Scientist: The target is a PAS domain-containing protein, with this sequence: MEEVCEQLKPILEESEQAIYVYLDDDHKICNKKFASLLGYSSAMEWSEIQESLLDTCVEDDGSRETLVSAYQNAVESFTGSCIDVTWKKKNGNNVKTKLILVPYIYNNHLFALHFVSKD

The starting minibinder is: SNFYAEVFEVALRIAVLLIEDIIEELEPAEEDEEGEEELLERLARSIRKYDKILAAFNFESDEEDFEEKMEEFLGINADIQAELEAR

Backbone model:
């Protein structure tokens, strides 16, 4: 898994879009654009957050429910999603976004790419 | 550029990278050359399906068109994954 994450990073950094990859709260990466969108100083700072992503970075219960449902669909049906999420930035302000979730399976683990676009 | 087009471009690159990594980790099993050739031909057909999806996508594509093509893309991914795991 870690070796694949290293191969993913250059691809993520070349993109014009904010992107994060999520397996769980202890195994996640993002590009600089996503970290900046949420007001973090680096991709590593965001990735090293050990608290729940849903509690730390997501603004409201509606967005949390939508993200959980999208992830469940990816796990249960291998289905992508296009959803709206309002994030909580590090400074406490929010940002409304459209998010596209794309699931992948690698070595019997599902991970999801999240492409995030500010409204 | 178009958000949906960027999503497909990146998603395809990552799918190809994962396929290549899996192929590199396939042990040169002893020697079912015909089976290996058949697998590679099926993978080539699946890769051509990716190319068709990408070529059909354009800056004027809307969310409904994107959702259709994303579903087709994920179906190809699932087919390839099942093929590799069966070996």
């Amino acid at each position: 898994m870690e070796e694949v994450c290293e191969q993913l990073k250059p691809i993520l950094e070349e993109s014009e879009q904010a992107i994060y990859v999520y397996l769980d709260d202890d195994h996640k990466i993002c590009n600089k654009k996503f970290a900046s969108l949420l007001g973090y100083s680096s991709a590593m700072e965001w990735s090293e957050i050990q608290e729940s992503l849903l509690d730390t970075c997501v603004e409201d219960d509606g967005s949390r429910e939508t993200l959980v449902s999208a992830y469940q669909n990816a796990v249960e049906s291998f289905t992508g999603s296009c959803i709206d999420v309002t994030w909580k930035k590090k400074n406490g302000n929010n940002v409304k976004t459209k998010l596209i979730l794309v699931p992948y399976i690698y070595n019997n683990h599902l991970f999801a790419l999240h492409f995030v676009s500010k409204d | 550029s178009n958000f949906y087009a960027e999503v497909f471009e990146v998603a395809l690159r990552i799918a190809v990278l994962l396929i290549e990594d899996i192929i590199e980790e396939l042990e040169p099993a002893e020697e079912d050359e015909e089976g290996e050739e058949e697998l590679l031909e099926r993978l080539a057909r699946s890769i051509r399906k990716y190319d068709k999806i990408l070529a059909a996508f354009n800056f004027e594509s809307d969310e409904e068109d994107f959702e259709e093509k994303m579903e087709e893309f994920l179906g190809i991914n699932a087919d390839i994954q099942a093929e590799l795991e069966a070996r």

Colleague: Every structure and effect on binding discussed here comes from computer prediction rather than measurement.

Scientist: The binder's Leu74 rests on the target's Phe78, Thr79 and Pro103, Phe73 grazes target Val102 and Tyr104, and Glu67 has no steady partner. Does p.Glu67Tyr + p.Phe73Ile + p.Leu74Ala reduce affinity?

Colleague: Yes, predicted affinity falls. Ile73 and Ala74 lose steady contact, Tyr67 only brushes target Ser81 and Cys82, and binder Glu63 loses its salt bridge to target Lys98. Shrinking neighbouring hydrophobic side chains probably loosens the packing. The starting design remains the current lead.

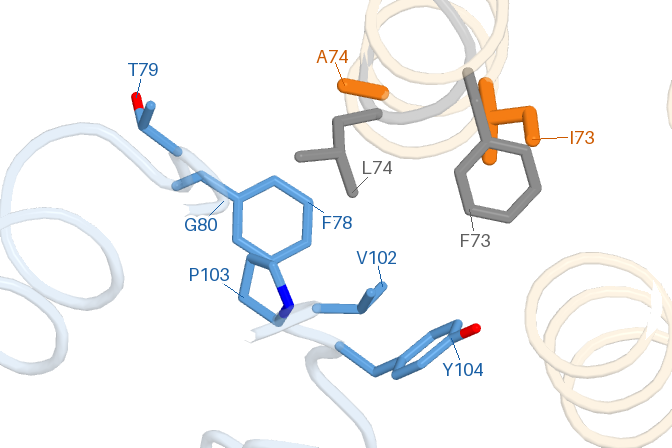
Binder substitutions p.Leu74Ala + p.Phe73Ile beside target Phe78, Pro103 and Tyr104, with old side chains gray, new ones orange and target residues blue. Only one of the repeated predictions is pictured each time, with dashes for its possible hydrogen bonds; some don't hold up in repeat predictions, and the text doesn't count them.

Scientist: Does p.Leu74Ile alone, at that same contact with target Phe78, Thr79 and Pro103, push affinity up or down?

Colleague: Neither, the prediction suggests, so the lead stays. Isoleucine gives up Thr79 but keeps Phe78 and Pro103, apparently supplying enough hydrophobic bulk.

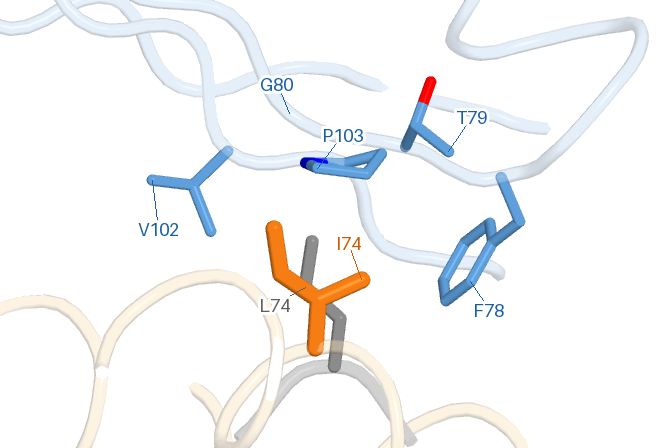
Binder p.Leu74Ile with target Phe78, Thr79 and Pro103.

Scientist: Binder Glu6 lies against target Gln17, Leu17 against target Gln7, and Glu67 is unengaged. Is p.Glu6Ser + p.Leu17Ile + p.Glu67Ala a gain or a loss?

Colleague: Seemingly a wash for predicted binding, and it isn't kept. Ser6 still meets Gln17, Ile17 shifts to target Ile11, and Ala67 stays free. These positions appear tolerant.

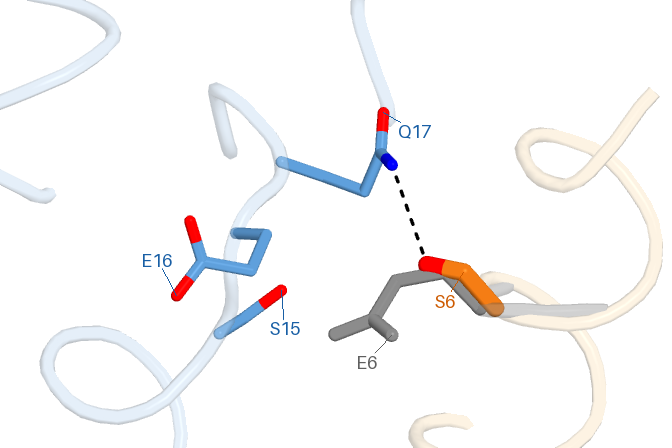
Binder p.Glu6Ser with target Ser15, Glu16 and Gln17.

Scientist: Binder Val7 sits on the target's Ile100 and Phe115. Can p.Val7Ile be regarded as beneficial?

Colleague: No, it is computed to be detrimental. Ile7 keeps only Phe115. Nearby, binder Phe3 loses target Lys98 and Phe115, and binder Tyr4 loses Ile100. The extra carbon may disturb a snug fit, so valine stays.

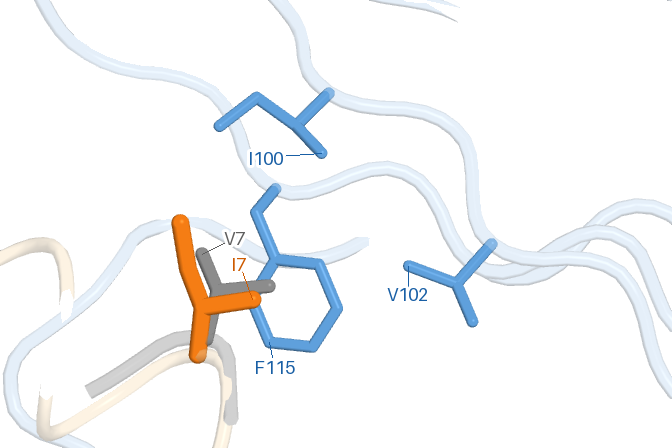
Binder p.Val7Ile with target Ile100, Val102 and Phe115.

Scientist: Does p.Leu17Val, where the binder touches target Gln7, do anything to binding?

Colleague: Not really; it is modelled as neutral and the lead is unchanged. Valine still reaches Gln7, so leucine's length seems dispensable here.

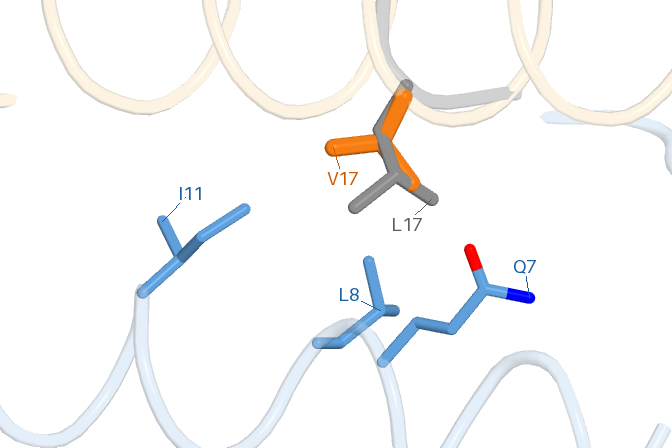
Binder p.Leu17Val with target Gln7, Leu8 and Ile11.

Scientist: Binder Ile14 nestles among target Leu8, Ile11, Tyr104 and Leu113. Glu63 pairs with target Lys98, and Phe73 skims target Val102 and Tyr104. What happens with p.Ile14Leu + p.Glu63Arg + p.Phe73Asn?

Colleague: Predicted binding drops sharply, and no reliable complex emerges. The mutant reshapes a hydrophobic anchor, puts a positive charge near lysine and replaces an aromatic ring with an amide. Any of these could be responsible, and none is kept.

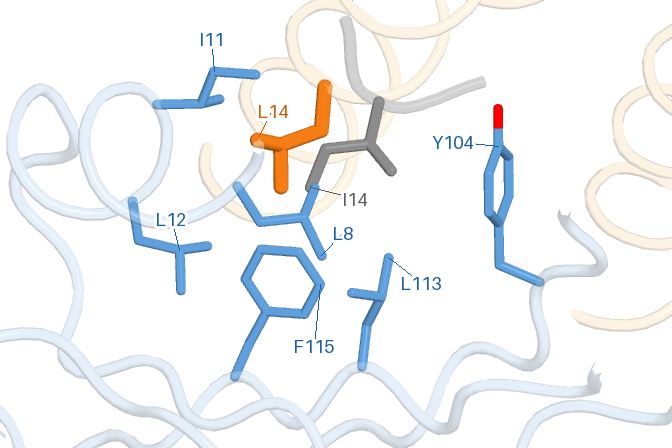
Binder p.Ile14Leu with target Leu8, Ile11, Tyr104 and Leu113.

Scientist: Binder Leu18 contacts target Tyr104, Tyr106 and Phe111, Asp21 hydrogen-bonds to that Tyr106, and Ala78 touches target Phe78. Does p.Leu18Phe + p.Asp21Leu + p.Ala78Arg reduce affinity?

Colleague: No, it raises predicted affinity, and this mutant becomes the current lead. Phe18 keeps those aromatic partners and adds target Val4, Leu21 leans on Tyr106, and Arg78 hydrogen-bonds to the backbone of target Phe78. Binder Glu25 now bonds to Tyr106, while Leu17 gains target Leu8 and Ile11. Fuller coverage of the aromatic patch plausibly helps, though the credit can't be divided.

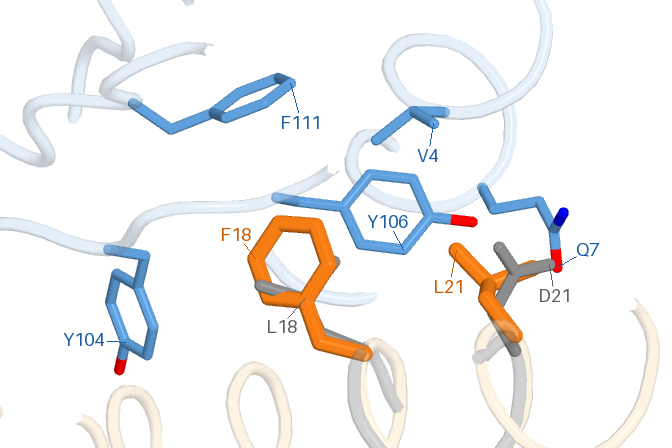
Binder p.Leu18Phe + p.Asp21Leu with target Val4, Tyr104, Tyr106 and Phe111.

Scientist: In this lead, Glu25 hydrogen-bonds to target Tyr106 and Asn107, Glu71 brushes target Thr79, and Arg78 has that backbone bond. Does p.Glu25Asp + p.Glu71Asn + p.Arg78Leu move affinity up or down?

Colleague: In neither direction, as computed, so the lead holds. Asp25 retains the Tyr106 bond, Asn71 grazes target Thr79 and Gly80, and Leu78 lies on target Phe78 without bonding. Some packing by binder Phe73, Asn77 and Gln81 also goes. The lost hydrogen bonds seem nonessential.

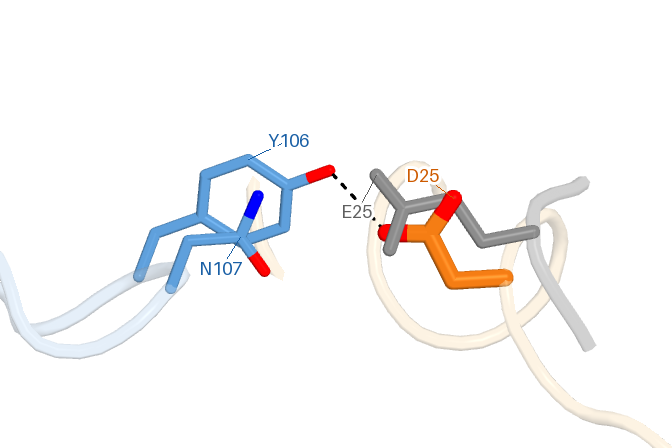
Binder p.Glu25Asp with target Tyr106 and Asn107.

Scientist: Binder Ile14 is still surrounded by target Leu8, Ile11, Tyr104 and Leu113. Is p.Ile14Arg a gain or a loss?

Colleague: A large predicted loss, with no trustworthy binding arrangement. Burying a long, charged side chain in a hydrophobic pocket is probably too costly. Isoleucine stays.

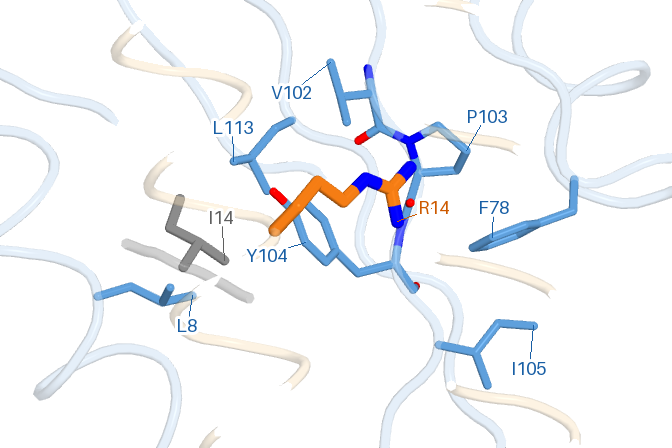
Binder p.Ile14Arg, laid onto the earlier design's pose, with target Leu8, Tyr104 and Leu113.

Scientist: Binder Phe73 now presses against target Tyr104. Would p.Phe73His count as beneficial?

Colleague: No, it is predicted to be severely detrimental, leaving the binder's placement uncertain. Histidine is aromatic but smaller and more polar, so this position likely needs a large nonpolar ring. Phenylalanine stays, and may also support the binder's own fold.

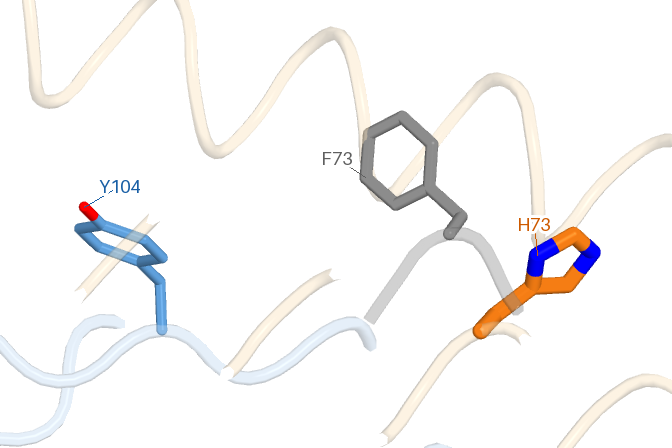
Binder p.Phe73His with target Tyr104.

Scientist: Leu74 of the current lead still meets target Phe78, Thr79 and Pro103. Does p.Leu74Ile do anything in this background?

Colleague: Yes, it strengthens predicted binding and joins the lead. Ile74 again keeps Phe78 and Pro103, but now binder Asn77 hydrogen-bonds to the Pro103 backbone and packs against target Tyr104. Perhaps the branched side chain lets its helix settle differently. A substitution that was neutral earlier can matter once other positions change.

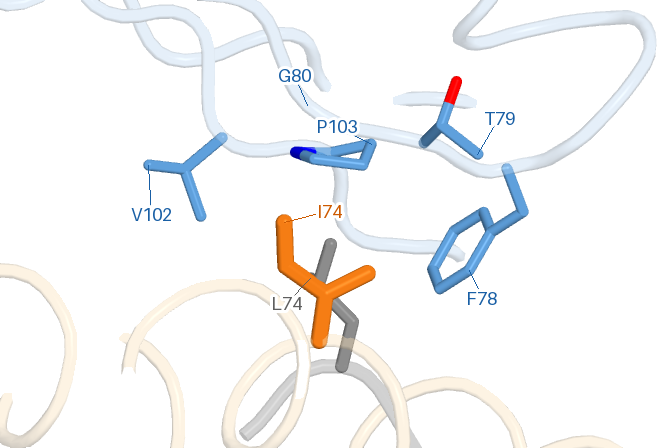
Binder p.Leu74Ile in the newer background, with target Phe78, Val102 and Pro103.

Scientist: Binder Glu6 hydrogen-bonds to target Ser15 and the Glu16 backbone, Val7 contacts target Ile100 and Phe115, and Glu67 remains free. Suppose we introduce p.Glu6Met + p.Val7Ile + p.Glu67Ile?

Colleague: Predicted binding stays about level, and the lead stands. Met6 only skims target Gln17, Ile67 finds no partner, and Ile7 again loses Ile100 while binder Phe3 sheds contacts. New bonds from binder Asn77 and Gln81 to the backbone of target Ile105 may compensate.

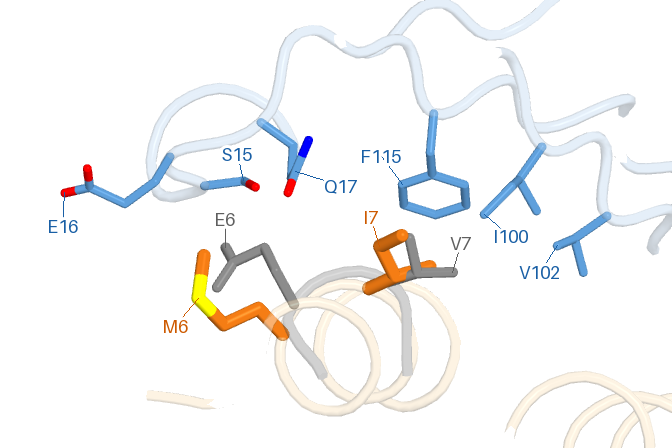
Binder p.Val7Ile + p.Glu6Met with target Ser15, Gln17, Ile100 and Phe115.

Scientist: Binder Phe3 spans target Gln17, Ile100, Phe115, Val116 and Ser117, Phe73 meets target Tyr104, and Glu67 has no partner. Does p.Phe3Leu + p.Glu67Thr + p.Phe73Lys lower affinity?

Colleague: Yes, drastically in the prediction, which finds no dependable pose, so it is dropped. Given the histidine result, Lys73 is a likely culprit, although losing the ring at position 3 could contribute.

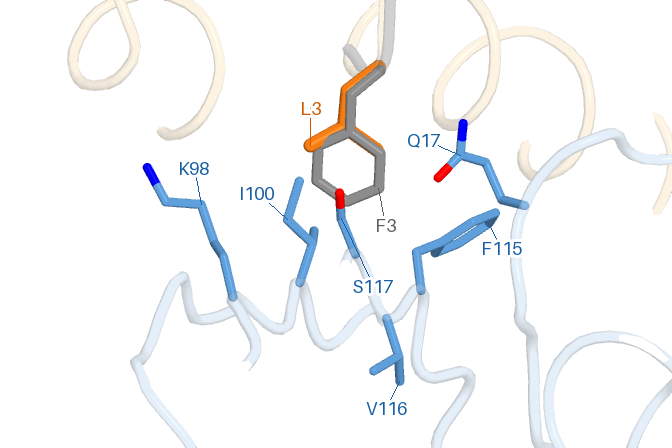
Binder p.Phe3Leu with target Gln17, Ile100, Phe115 and Ser117.

Scientist: Binder Glu6 bonds to target Ser15 and Glu16, Ala15 grazes target Tyr104, and Leu21 covers target Val4 and Tyr106. Which way does p.Glu6Gln + p.Ala15Leu + p.Leu21Arg push affinity?

Colleague: Far down, by prediction, so the lead stays. Yet Gln6 hydrogen-bonds to target Gln17, Leu15 packs against Tyr104, and Arg21 forms a salt bridge with target Glu3 and bonds to target Gln7 and Tyr106. These contacts don't explain the drop, though crowding at position 15 is conceivable.

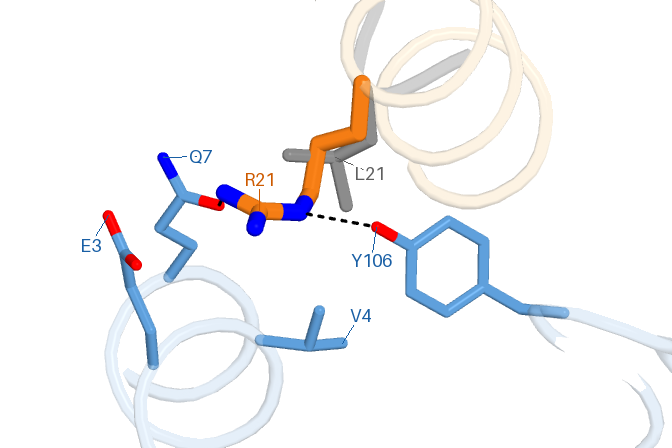
Binder p.Leu21Arg with target Glu3, Val4, Gln7 and Tyr106.

Scientist: Binder Glu25 hydrogen-bonds to target Tyr106 and Asn107. Is p.Glu25His a gain or a loss?

Colleague: Seemingly neither for computed binding, and it isn't adopted. His25 merely brushes target Glu3 and Tyr106, and binder Leu21 loses target Val4. The glutamate's bonds probably add little, perhaps because water competes for them.

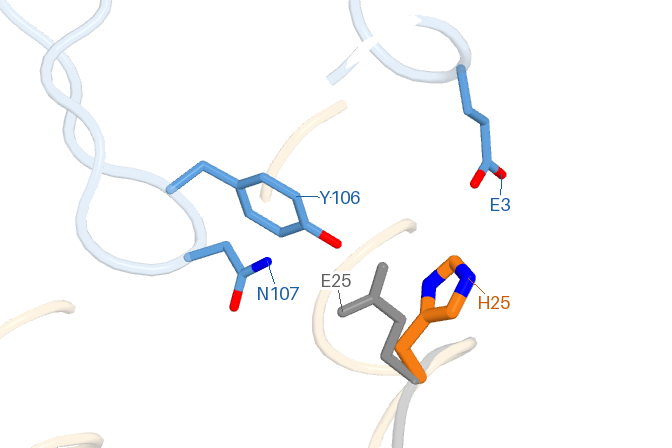
Binder p.Glu25His with target Glu3, Tyr106 and Asn107.

Scientist: Binder Phe18 sits among target Val4, Tyr104, Tyr106 and Phe111. Can p.Phe18Tyr be considered beneficial?

Colleague: No, it is strongly detrimental to modelled binding. Tyr18 keeps only Tyr106, while binder Ile22 loses that residue and Phe73 loses Tyr104. The pocket apparently accommodates leucine or phenylalanine but not an added hydroxyl, so Phe18 remains.

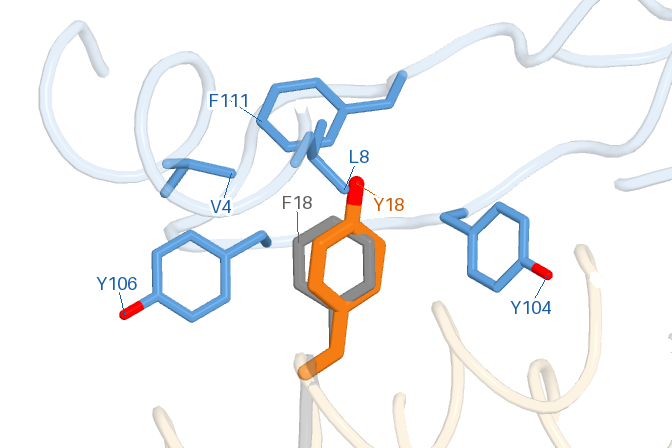
Binder p.Phe18Tyr with target Val4, Tyr104, Tyr106 and Phe111.

Scientist: Binder Tyr4 bonds to target Lys98 and rests on Ile100, Glu6 bonds to target Ser15 and Glu16, and Ala11's backbone bonds to target Tyr104. Does p.Tyr4Pro + p.Glu6Ala + p.Ala11Ser affect binding?

Colleague: Yes, it greatly weakens predicted binding and is set aside. Pro4 has no steady contact, Ala6 keeps only packing against target Gln17, and Ser11 preserves the backbone bond. Proline may disturb the helix, or serine may sit poorly in nonpolar surroundings; this mutant can't distinguish them.

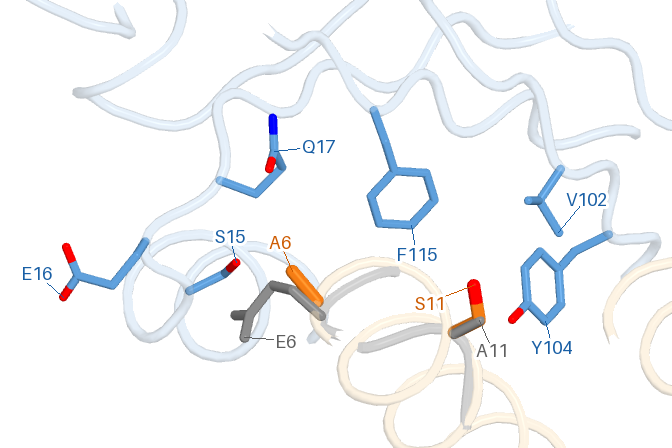
Binder p.Glu6Ala + p.Ala11Ser with target Ser15, Gln17, Tyr104 and Phe115.

Scientist: Binder Phe3 lies across the patch around target Ile100 and Phe115, Leu17 touches target Gln7, Leu8 and Ile11, and Glu25 bonds to target Tyr106 and Asn107. What follows from p.Phe3Trp + p.Leu17Val + p.Glu25Trp?

Colleague: Binding is expected to decrease, so the lead holds. Trp3 covers the patch and hydrogen-bonds to target Gln17, but Val17 keeps only Leu8 and Trp25 hardly reaches Tyr106. Binder Val10 also loses target Ile19. Since positions 17 and 25 tolerated changes earlier, tryptophan's bulk is a suspect, though an unproven one.

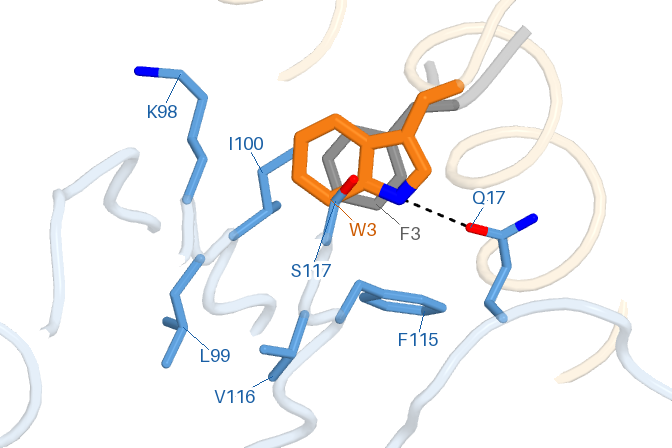
Binder p.Phe3Trp with target Gln17, Lys98, Ile100 and Phe115.

Scientist: Binder Glu9 has no steady partner, Ala15 grazes target Tyr104, and Gln81 rests on target Ile105. Does p.Glu9Arg + p.Ala15Gly + p.Gln81Asp reduce affinity?

Colleague: No, predicted affinity rises, making this the current lead. The substituted positions keep much the same contacts. Binder Asn77 gains a bond to the Ile105 backbone but leaves target Phe78, and Glu63's salt bridge disappears. The contacts offer no clear explanation, although Arg9 might complement the target's overall negative charge.

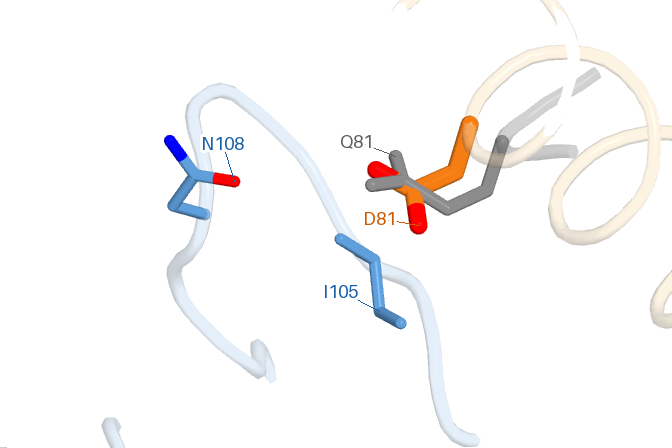
Binder p.Gln81Asp with target Ile105 and Asn108.

Scientist: Which design comes out best overall?

Colleague: That last one, carrying p.Glu9Arg + p.Ala15Gly + p.Leu18Phe + p.Asp21Leu + p.Leu74Ile + p.Ala78Arg + p.Gln81Asp. It is predicted to bind far better than the start, with a confidently modelled interface. Its sequence is: SNFYAEVFRVALRIGVLFIELIIEELEPAEEDEEGEEELLERLARSIRKYDKILAAFNFESDEEDFEEKMEEFIGINRDIDAELEAR

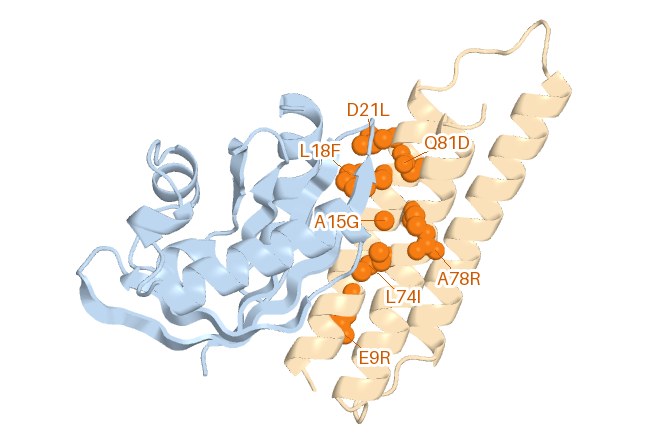
The final complex, with the target pale blue, the binder pale orange and side chains that differ from the start as orange spheres.

Scientist: So what does this target want from a binder?

Colleague: The predictions favor well-fitted hydrophobic side chains on the binder's first and third helices. On the first, Phe3 and Val7 cover target Ile100 and Phe115, Ile14 fills the pocket formed by target Leu8, Ile11, Tyr104 and Leu113, and Phe18 and Leu21 gather around target Tyr106. On the third, they favor Phe73 against target Tyr104 and Ile74 against target Phe78 and Pro103, with Asn77 bonding to the target backbone. Binder positions 6, 17, 25, 67 and 78 look more forgiving.

They argue against charge at binder position 14, a hydroxyl at 18, smaller or polar replacements at 73 and, less consistently, extra bulk at 7. Proline at 4 and large residues at 15 are suspect only from combined mutants. Overall, the fit of the nonpolar core seems to matter more for predicted binding than added hydrogen bonds around its edge.